The binder covered a largely nonpolar surface of actin-related protein 3 from Polyneoptera, formed by a helix, several strands and the loops beside them. The target sequence may represent a single domain of the protein. The binder was a 63-residue minibinder with two helices joined by a loop. All structures and binding outcomes described here were computed rather than measured.

Target sequence: MSHTFNPSPPVIIDVGTGYTKMGYSNNTRPNYIIPTIHSAKDYSKVSASQLLGTEDLDFFIGQEGIDKAPLYTPINIMKAGQCENWDAMEQFWEHCFFRYLRCEPEDHAVPLTEPPLNSPDNRGYTAEIMFETFNVPYLYIGMQAMLAIAASWGAGKKKGR

Starting binder sequence: SKEEAIRASYERAMEDLFDAIVQTAEDNGGDGELTDDQEWSFIRQWAIIPWNFTLSLEAARAQ

Structure prediction before any mutation:
């Protein structure tokens, strides 16, 4: 009685240091390509009159967030392929799912890329957020490492295998 | 067994994907850098192959 499987195609979120590509696995091109940016409202840089006229949202992601400077302070979520702020990363994923893809994460398998040198702790944080906050049914992590290894082997073939 | 065959097929698909990435990097020359379109295409296959494996296992277990 208990188990159902979801036939919906996987949803891809490829978080890169500069840009994030996202879309459905059956699309030949990404549905969205946005900067990997989280922009939180900075109340220390906002006058009282500006607070009265500011946006309701506590944060934005991507180009929207960049466009809202200086009231919203953009930060790079990733540095050298590593996530540096997991609260910001969770909020970034939230907007990827609900503001951009506009999907229900619990209805899709979510293959996520990770940097080649990702730590077990970072993988654990990723899994916790995806399973606990977004209720994804299936998660697969690791494509960045395979791409890096394969590209290195391909480059080396010119010099002899 | 059915599950062994499904796992072997999955492993073969992942090996074929890896070989395709290697070949594409070789064909591109230089440092083997992939174009954005090539990367997306490989990411799609990487997303689909484990999903098809999961579906195949679920189907086999329902029998």
């Amino acid at each position: 009685m208990s188990h159902t499987f979801n036939p919906s195609p996987p949803v891809i979120i490829d978080v890169g240091t500069g840009y994030t590509k996202m879309g459905y696995s059956n699309n030949t091109r990404p549905n969205y390509i946005i900067p990997t940016i989280h922009s939180a409202k900075d109340y220390s840089k906002v006058s009282a009159s500006q607070l009265l006229g500011t946006e309701d949202l506590d944060f934005f992601i991507g180009q929207e967030g960049i466009d809202k400077a200086p009231l919203y302070t953009p930060i790079n979520i990733m540095k050298a392929g590593q996530c540096e702020n997991w609260d910001a990363m969770e909020q970034f994923w939230e907007h990827c799912f609900f503001r951009y893809l506009r999907c229900e994460p619990e209805d899709h398998a979510v293959p996520l890329t990770e940097p080649p040198l990702n730590s077990p702790d970072n993988r654990g944080y990723t899994a916790e957020i995806m399973f606990e906050t977004f209720n994804v049914p299936y998660l697969y992590i690791g494509m960045q490492a395979m791409l890096a290894i394969a590209a290195s082997w391909g480059a080396g073939k010119k010099k002899g295998r | 067994s059915k599950e062994e065959a499904i796992r072997a097929s999955y492993e073969r698909a992942m090996e074929d994907l890896f070989d395709a990435i290697v070949q594409t990097a070789e064909d591109n020359g230089g440092d083997g850098e992939l174009t954005d379109d090539q990367e997306w295409s490989f990411i799609r296959q990487w997303a689909i192959i484990p999903w098809n494996f999961t579906l195949s296992l679920e189907a086999a277990r329902a029998q």

In the starting model, binder helix 1 lay along the target helix around M146, L147 and A150, while helix 2 crossed the strands bearing target I12, P111 and Y140. Each design carried one substitution in the binder and was compared with the working design, the best obtained up to that point.

The first design carried S9→A, at a helix 1 position without steady target contact. The variant was predicted to engage the target as strongly as the starting design and was not retained. A9 also stayed off the target, and new contacts from binder W40 to target T28 and binder E58 to target F5 brought no evident benefit.

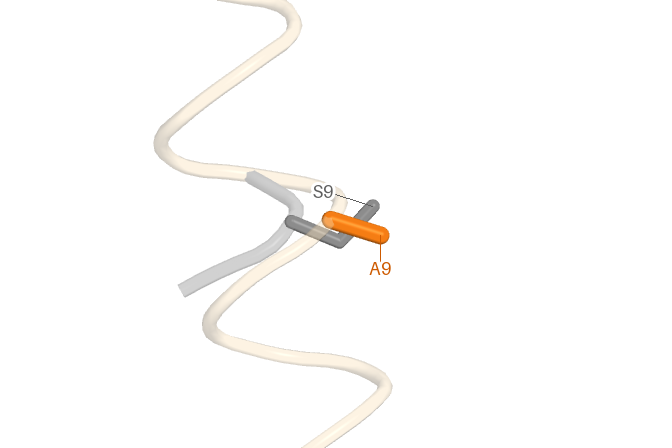
S9→A, with no target residue near enough to draw; in the close-ups the old side chain is gray, the new one orange and target residues blue. Throughout, dashed lines are the polar contacts of just the one model drawn; the description keeps to bonds found in a majority of the models.

F18→M replaced a helix 1 ring that rested against target M146, I149, A150 and W153. Predicted binding was just like that of the working design, so F18 stayed. Methionine reached only M146 and A150, and binder L17 lost contact with M146. A flexible nonpolar chain apparently covered enough of this patch.

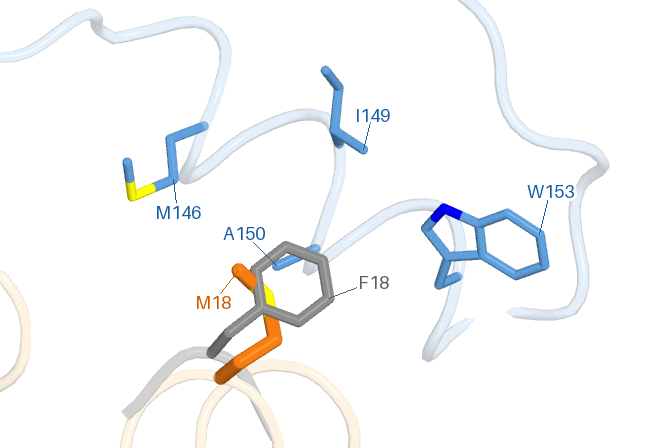
F18→M with target M146, I149, A150 and W153.

G30→R altered a loop glycine that only grazed target A155. The variant was expected to bind as well as the working design and was set aside. Arginine likewise just brushed A155, suggesting that its length and charge found little use at this edge.

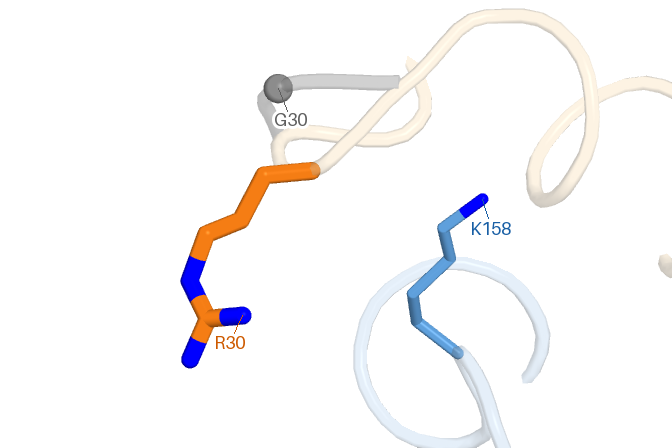
G30→R with target K158.

P50→W replaced a helix 2 proline that lay against target Y140. In the model, this variant engaged the target more strongly, and it became the working design. Tryptophan spread across target A109, P111, Y138, L139 and Y140. Binder I43 gained contact with target T113 and binder E58 with target Y138, while the salt bridge from binder E39 to target K21 and the contact from binder W51 to target P7 were lost. The broader coverage may have helped, as may the removal of proline, which cannot donate the backbone hydrogen bond a helix normally uses.

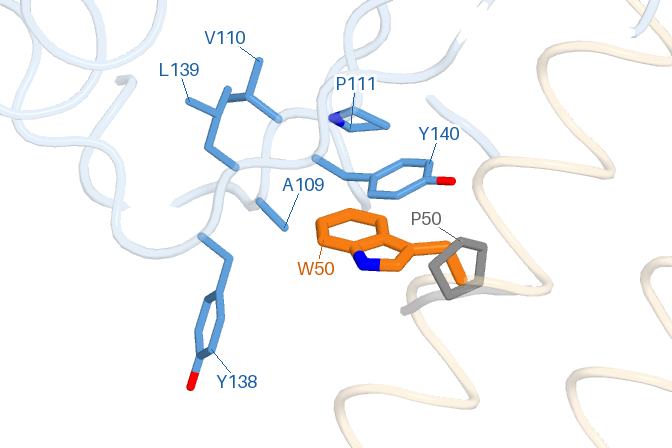
P50→W with target A109, V110, P111, Y138, L139 and Y140.

A47→L enlarged a helix 2 residue seated against target I12 and P111. Predicted binding was far looser, and A47 was kept. The variant could not be placed on the target with confidence, so its contacts were unknown. Most likely the space suited a methyl group, and leucine prevented the helix from lying close to the strands.

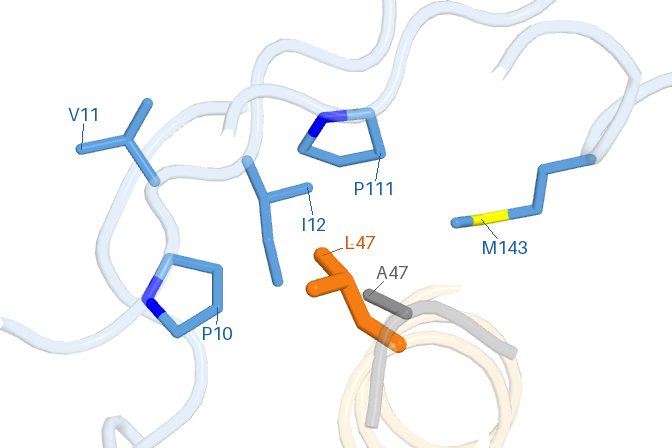
A47→L with target P10, V11, I12, P111 and M143.

F18→L returned to the helix 1 phenylalanine, which now contacted target I149 and A150. The variant was expected to bind as well as the working design and was not adopted. Leucine touched only A150. Together with the methionine result, this suggested that the position did not require an aromatic ring.

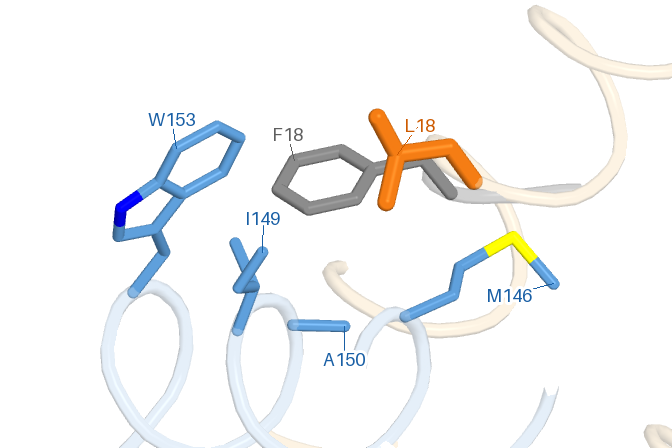
F18→L with target M146, I149, A150 and W153.

A60→V changed a residue near the end of helix 2 that had no steady target contact. The modelled variant engaged the target as strongly as the working design, and alanine remained. Valine also made no lasting contact, so its extra nonpolar surface probably went unused.

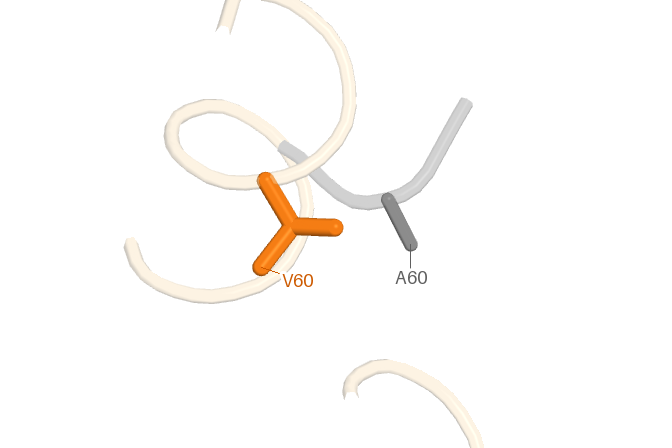
A60→V, with no target residue near enough to draw.

S9→A was then examined in the W50 background, where the serine still lay off the interface. Predicted binding matched that of the working design, and the substitution was dropped. Alanine made no steady contact. The binder's E39 salt bridge to target K21 and its W51 contact with target P7 returned, apparently with little consequence.

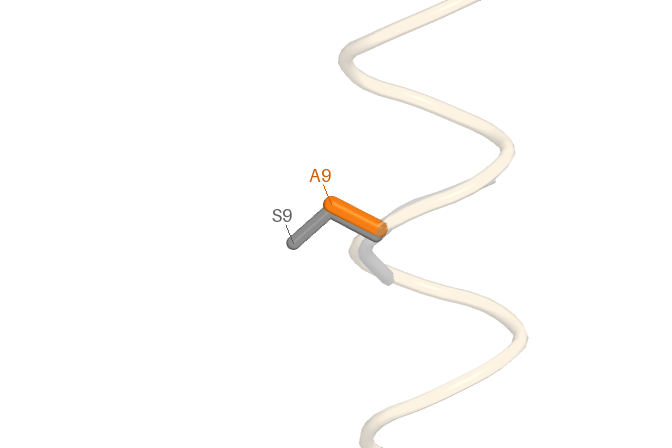
S9→A in the W50 background, with no target residue near enough to draw.

K2→E reversed a charge at the start of helix 1, where lysine had no steady target contact. The variant was expected to bind more tightly and became the working design. E2 stayed off the target too, but binder Y10 gained a hydrogen bond to target Y140, and binder E39 regained its salt bridge with target K21. That bridge had returned without benefit in the preceding design, so it was an unlikely explanation on its own. Glutamate near a helix N-terminus complements the helix dipole and may have steadied the binder.

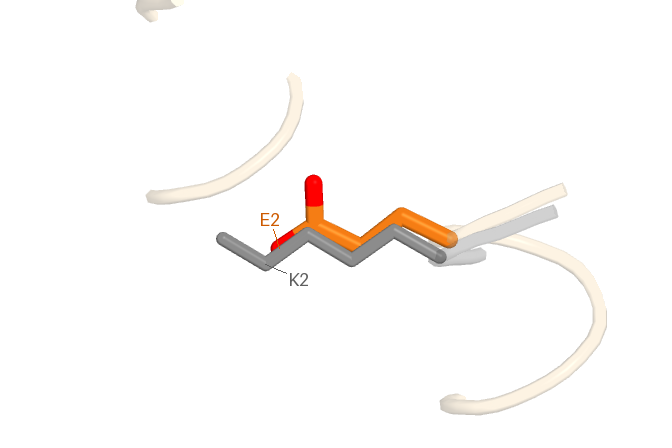
K2→E, with no target residue near enough to draw.

A60→V was repeated with E2 in place, the alanine still lacking a steady target partner. The variant was predicted to engage the target as strongly as the working design and was not carried forward. Valine again remained clear of the interface, which probably explained the indifference.

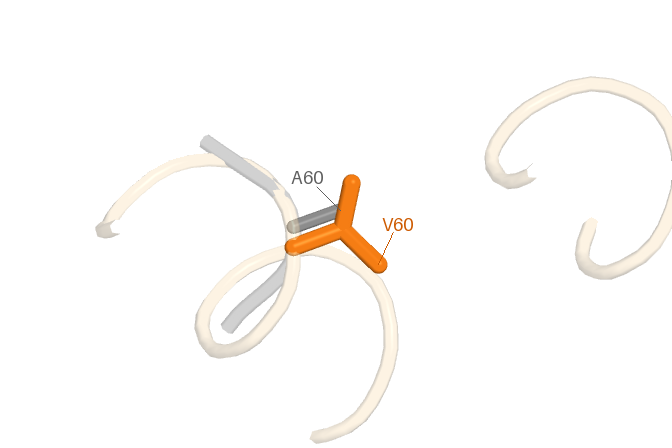
A60→V in the E2 background, with no target residue near enough to draw.

Y10→H replaced the helix 1 tyrosine that hydrogen-bonded to target Y140. Predicted binding was tighter, and this variant became the working design. Histidine had no steady target contact, but binder T54 now hydrogen-bonded to Y140, binder M14 met target M146, and binder W46 met target I141. Binder W50 lost target A109 and P111, and binder D36 lost its packing against target K21. The smaller ring may have let the helices settle differently, leaving Y140 available to T54.

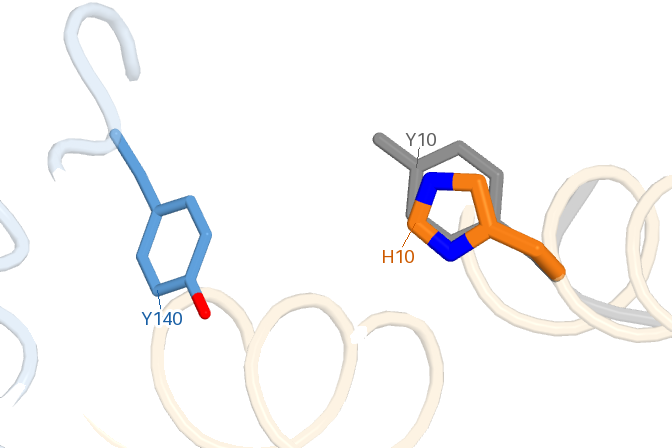
Y10→H with target Y140.

W50→E exchanged the helix 2 tryptophan, by then touching only target Y140, for an acidic residue. The variant was expected to bind as well as the working design, and W50 stayed. Glutamate lay against Y140 and formed a backbone hydrogen bond with it, while binder E26 gained a backbone hydrogen bond with target K158. The large ring was thus dispensable in this background, suggesting that the earlier gain may have owed much to removing proline.

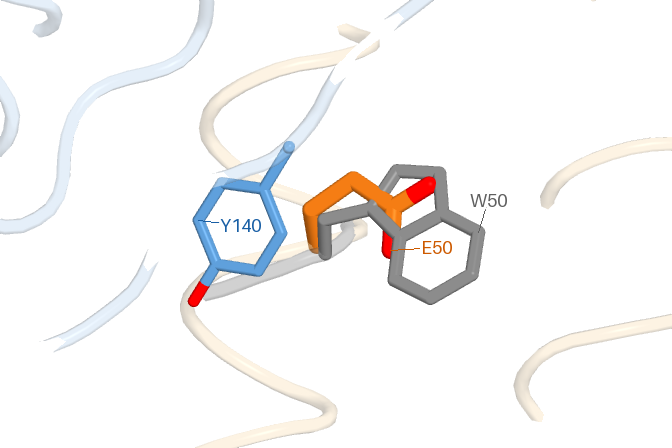
W50→E with target Y140.

W51→V shortened a helix 2 residue that covered target P10, A109 and Y138. The modelled variant engaged the target less strongly and was rejected. Valine kept P10 and reached Y140 but lost A109 and Y138. New contacts from binder E26, D36 and R44 to target K158, K21 and S25, respectively, did not compensate. A small branched side chain probably could not span the patch that the tryptophan had covered.

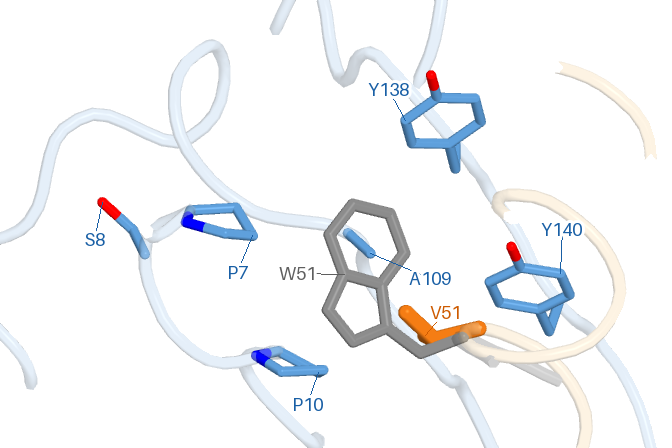
W51→V with target P7, S8, P10, A109, Y138 and Y140.

A25→G removed a helix 1 methyl group that sat against target A151 and G154. Predicted binding was just like that of the working design, so A25 was kept. Glycine only skimmed A151, G154 and A155, and binder F18 lost target I149. However, binder I21 reached target A151, and binder L34 reached both L147 and A151, which may have offset those losses.

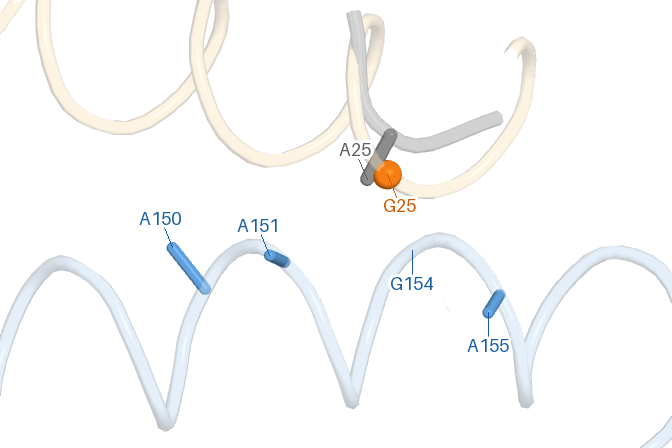
A25→G with target A150, A151, G154 and A155.

E58→V replaced a helix 2 glutamate that lay against target Y138 and hydrogen-bonded to it. The variant was expected to bind as well as the working design and was not retained. Valine lost the bond and scarcely reached the ring. This peripheral interaction probably contributed little, as is common for hydrogen bonds that compete with water.

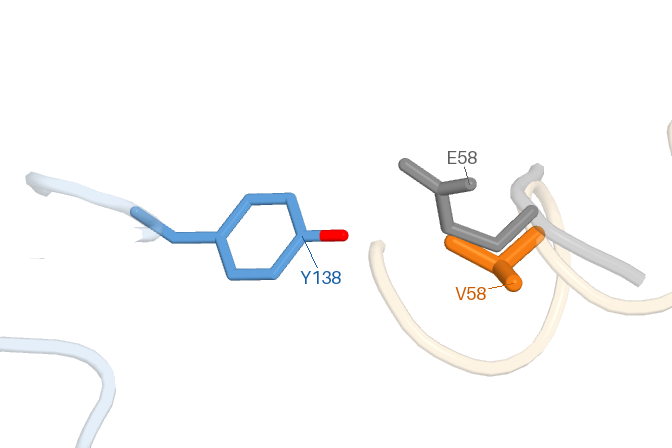
E58→V with target Y138.

F42→K put a charged residue in place of a helix 2 ring resting against target L147. The variant was predicted to engage the target far less strongly, and F42 stayed. Lysine made only glancing contact with target M143 and L147. Binder I43 lost target I12, binder W46 lost target I141, and the hydrogen bond from binder T54 to target Y140 disappeared, although binder D36 and W50 recovered earlier contacts. Introducing a charge beside this nonpolar patch, while removing its aromatic cover, probably unsettled the seating of helix 2.

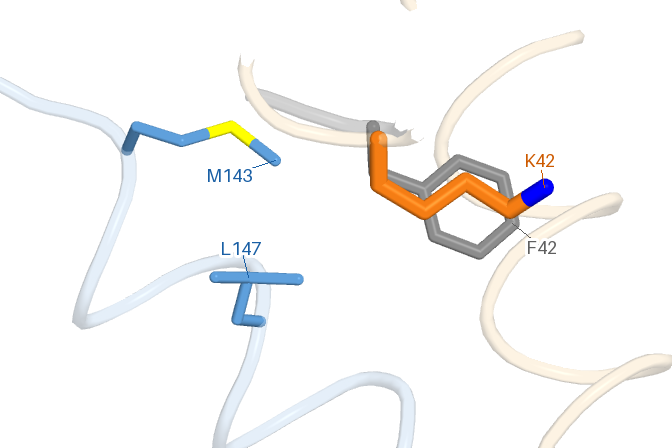
F42→K with target M143 and L147.

E33→K reversed a charge in the binder loop, at a position without steady target contact. Predicted binding was essentially unchanged, and E33 remained. Lysine found no partner either, consistent with a side chain facing solvent.

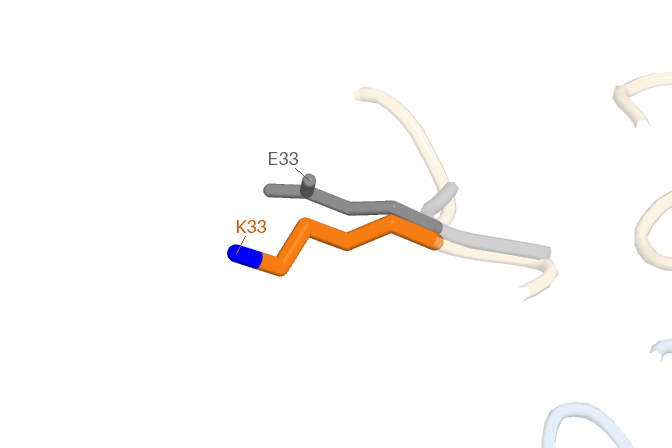
E33→K, with no target residue near enough to draw.

L55→K changed a helix 2 leucine that lightly brushed target F5. The variant was expected to bind as well as the working design and was not adopted. Lysine lay against F5, as did binder W51 and E58. These added contacts with the target's N-terminal loop were probably too peripheral to matter.

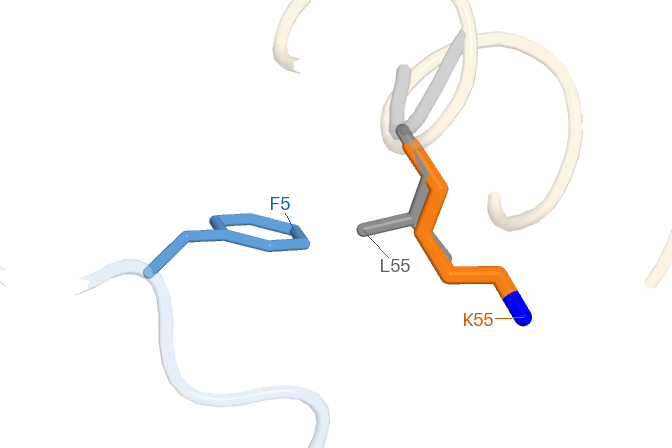
L55→K with target F5.

The best design overall carried K2→E/Y10→H/P50→W. It was predicted to bind far more strongly than the starting design, and its interface was modelled with confidence.

Final binder sequence: SEEEAIRASHERAMEDLFDAIVQTAEDNGGDGELTDDQEWSFIRQWAIIWWNFTLSLEAARAQ

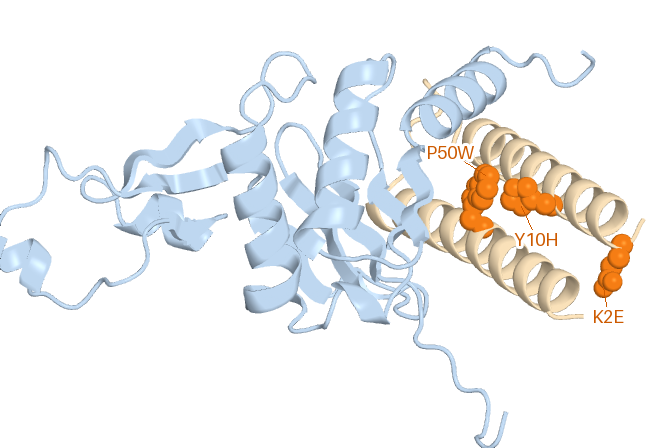
The final complex, with the target pale blue, the binder pale orange and the side chains that differ from the start shown as orange spheres.

The predictions favored a closely seated helix 2 with side chains matched to the space available: a small residue at binder position 47 against target I12 and P111, a large nonpolar ring at 42 against target L147, and a broad ring at 51 across target P10, A109 and Y138. Binder W40, I43 and W46 also made extensive contact, while R44 hydrogen-bonded to the target backbone and D36 and E39 paired with target K21, but none of these was varied. On helix 1, binder M14, L17, F18, I21 and V22 supplied nonpolar cover for the target helix, with methionine or leucine serving equally well at 18.

The predictions also favored glutamate over lysine at binder position 2 and histidine over tyrosine at 10, although neither favored residue steadily touched the target. At 50, tryptophan was preferred to proline, and glutamate later did as well as tryptophan. The substitutions tried at binder positions 9, 25, 30, 33, 55, 58 and 60 made little difference. The changes to avoid, according to the predictions, were added bulk at 47, a charged replacement for the ring at 42, a small side chain at 51 and a return to proline at 50.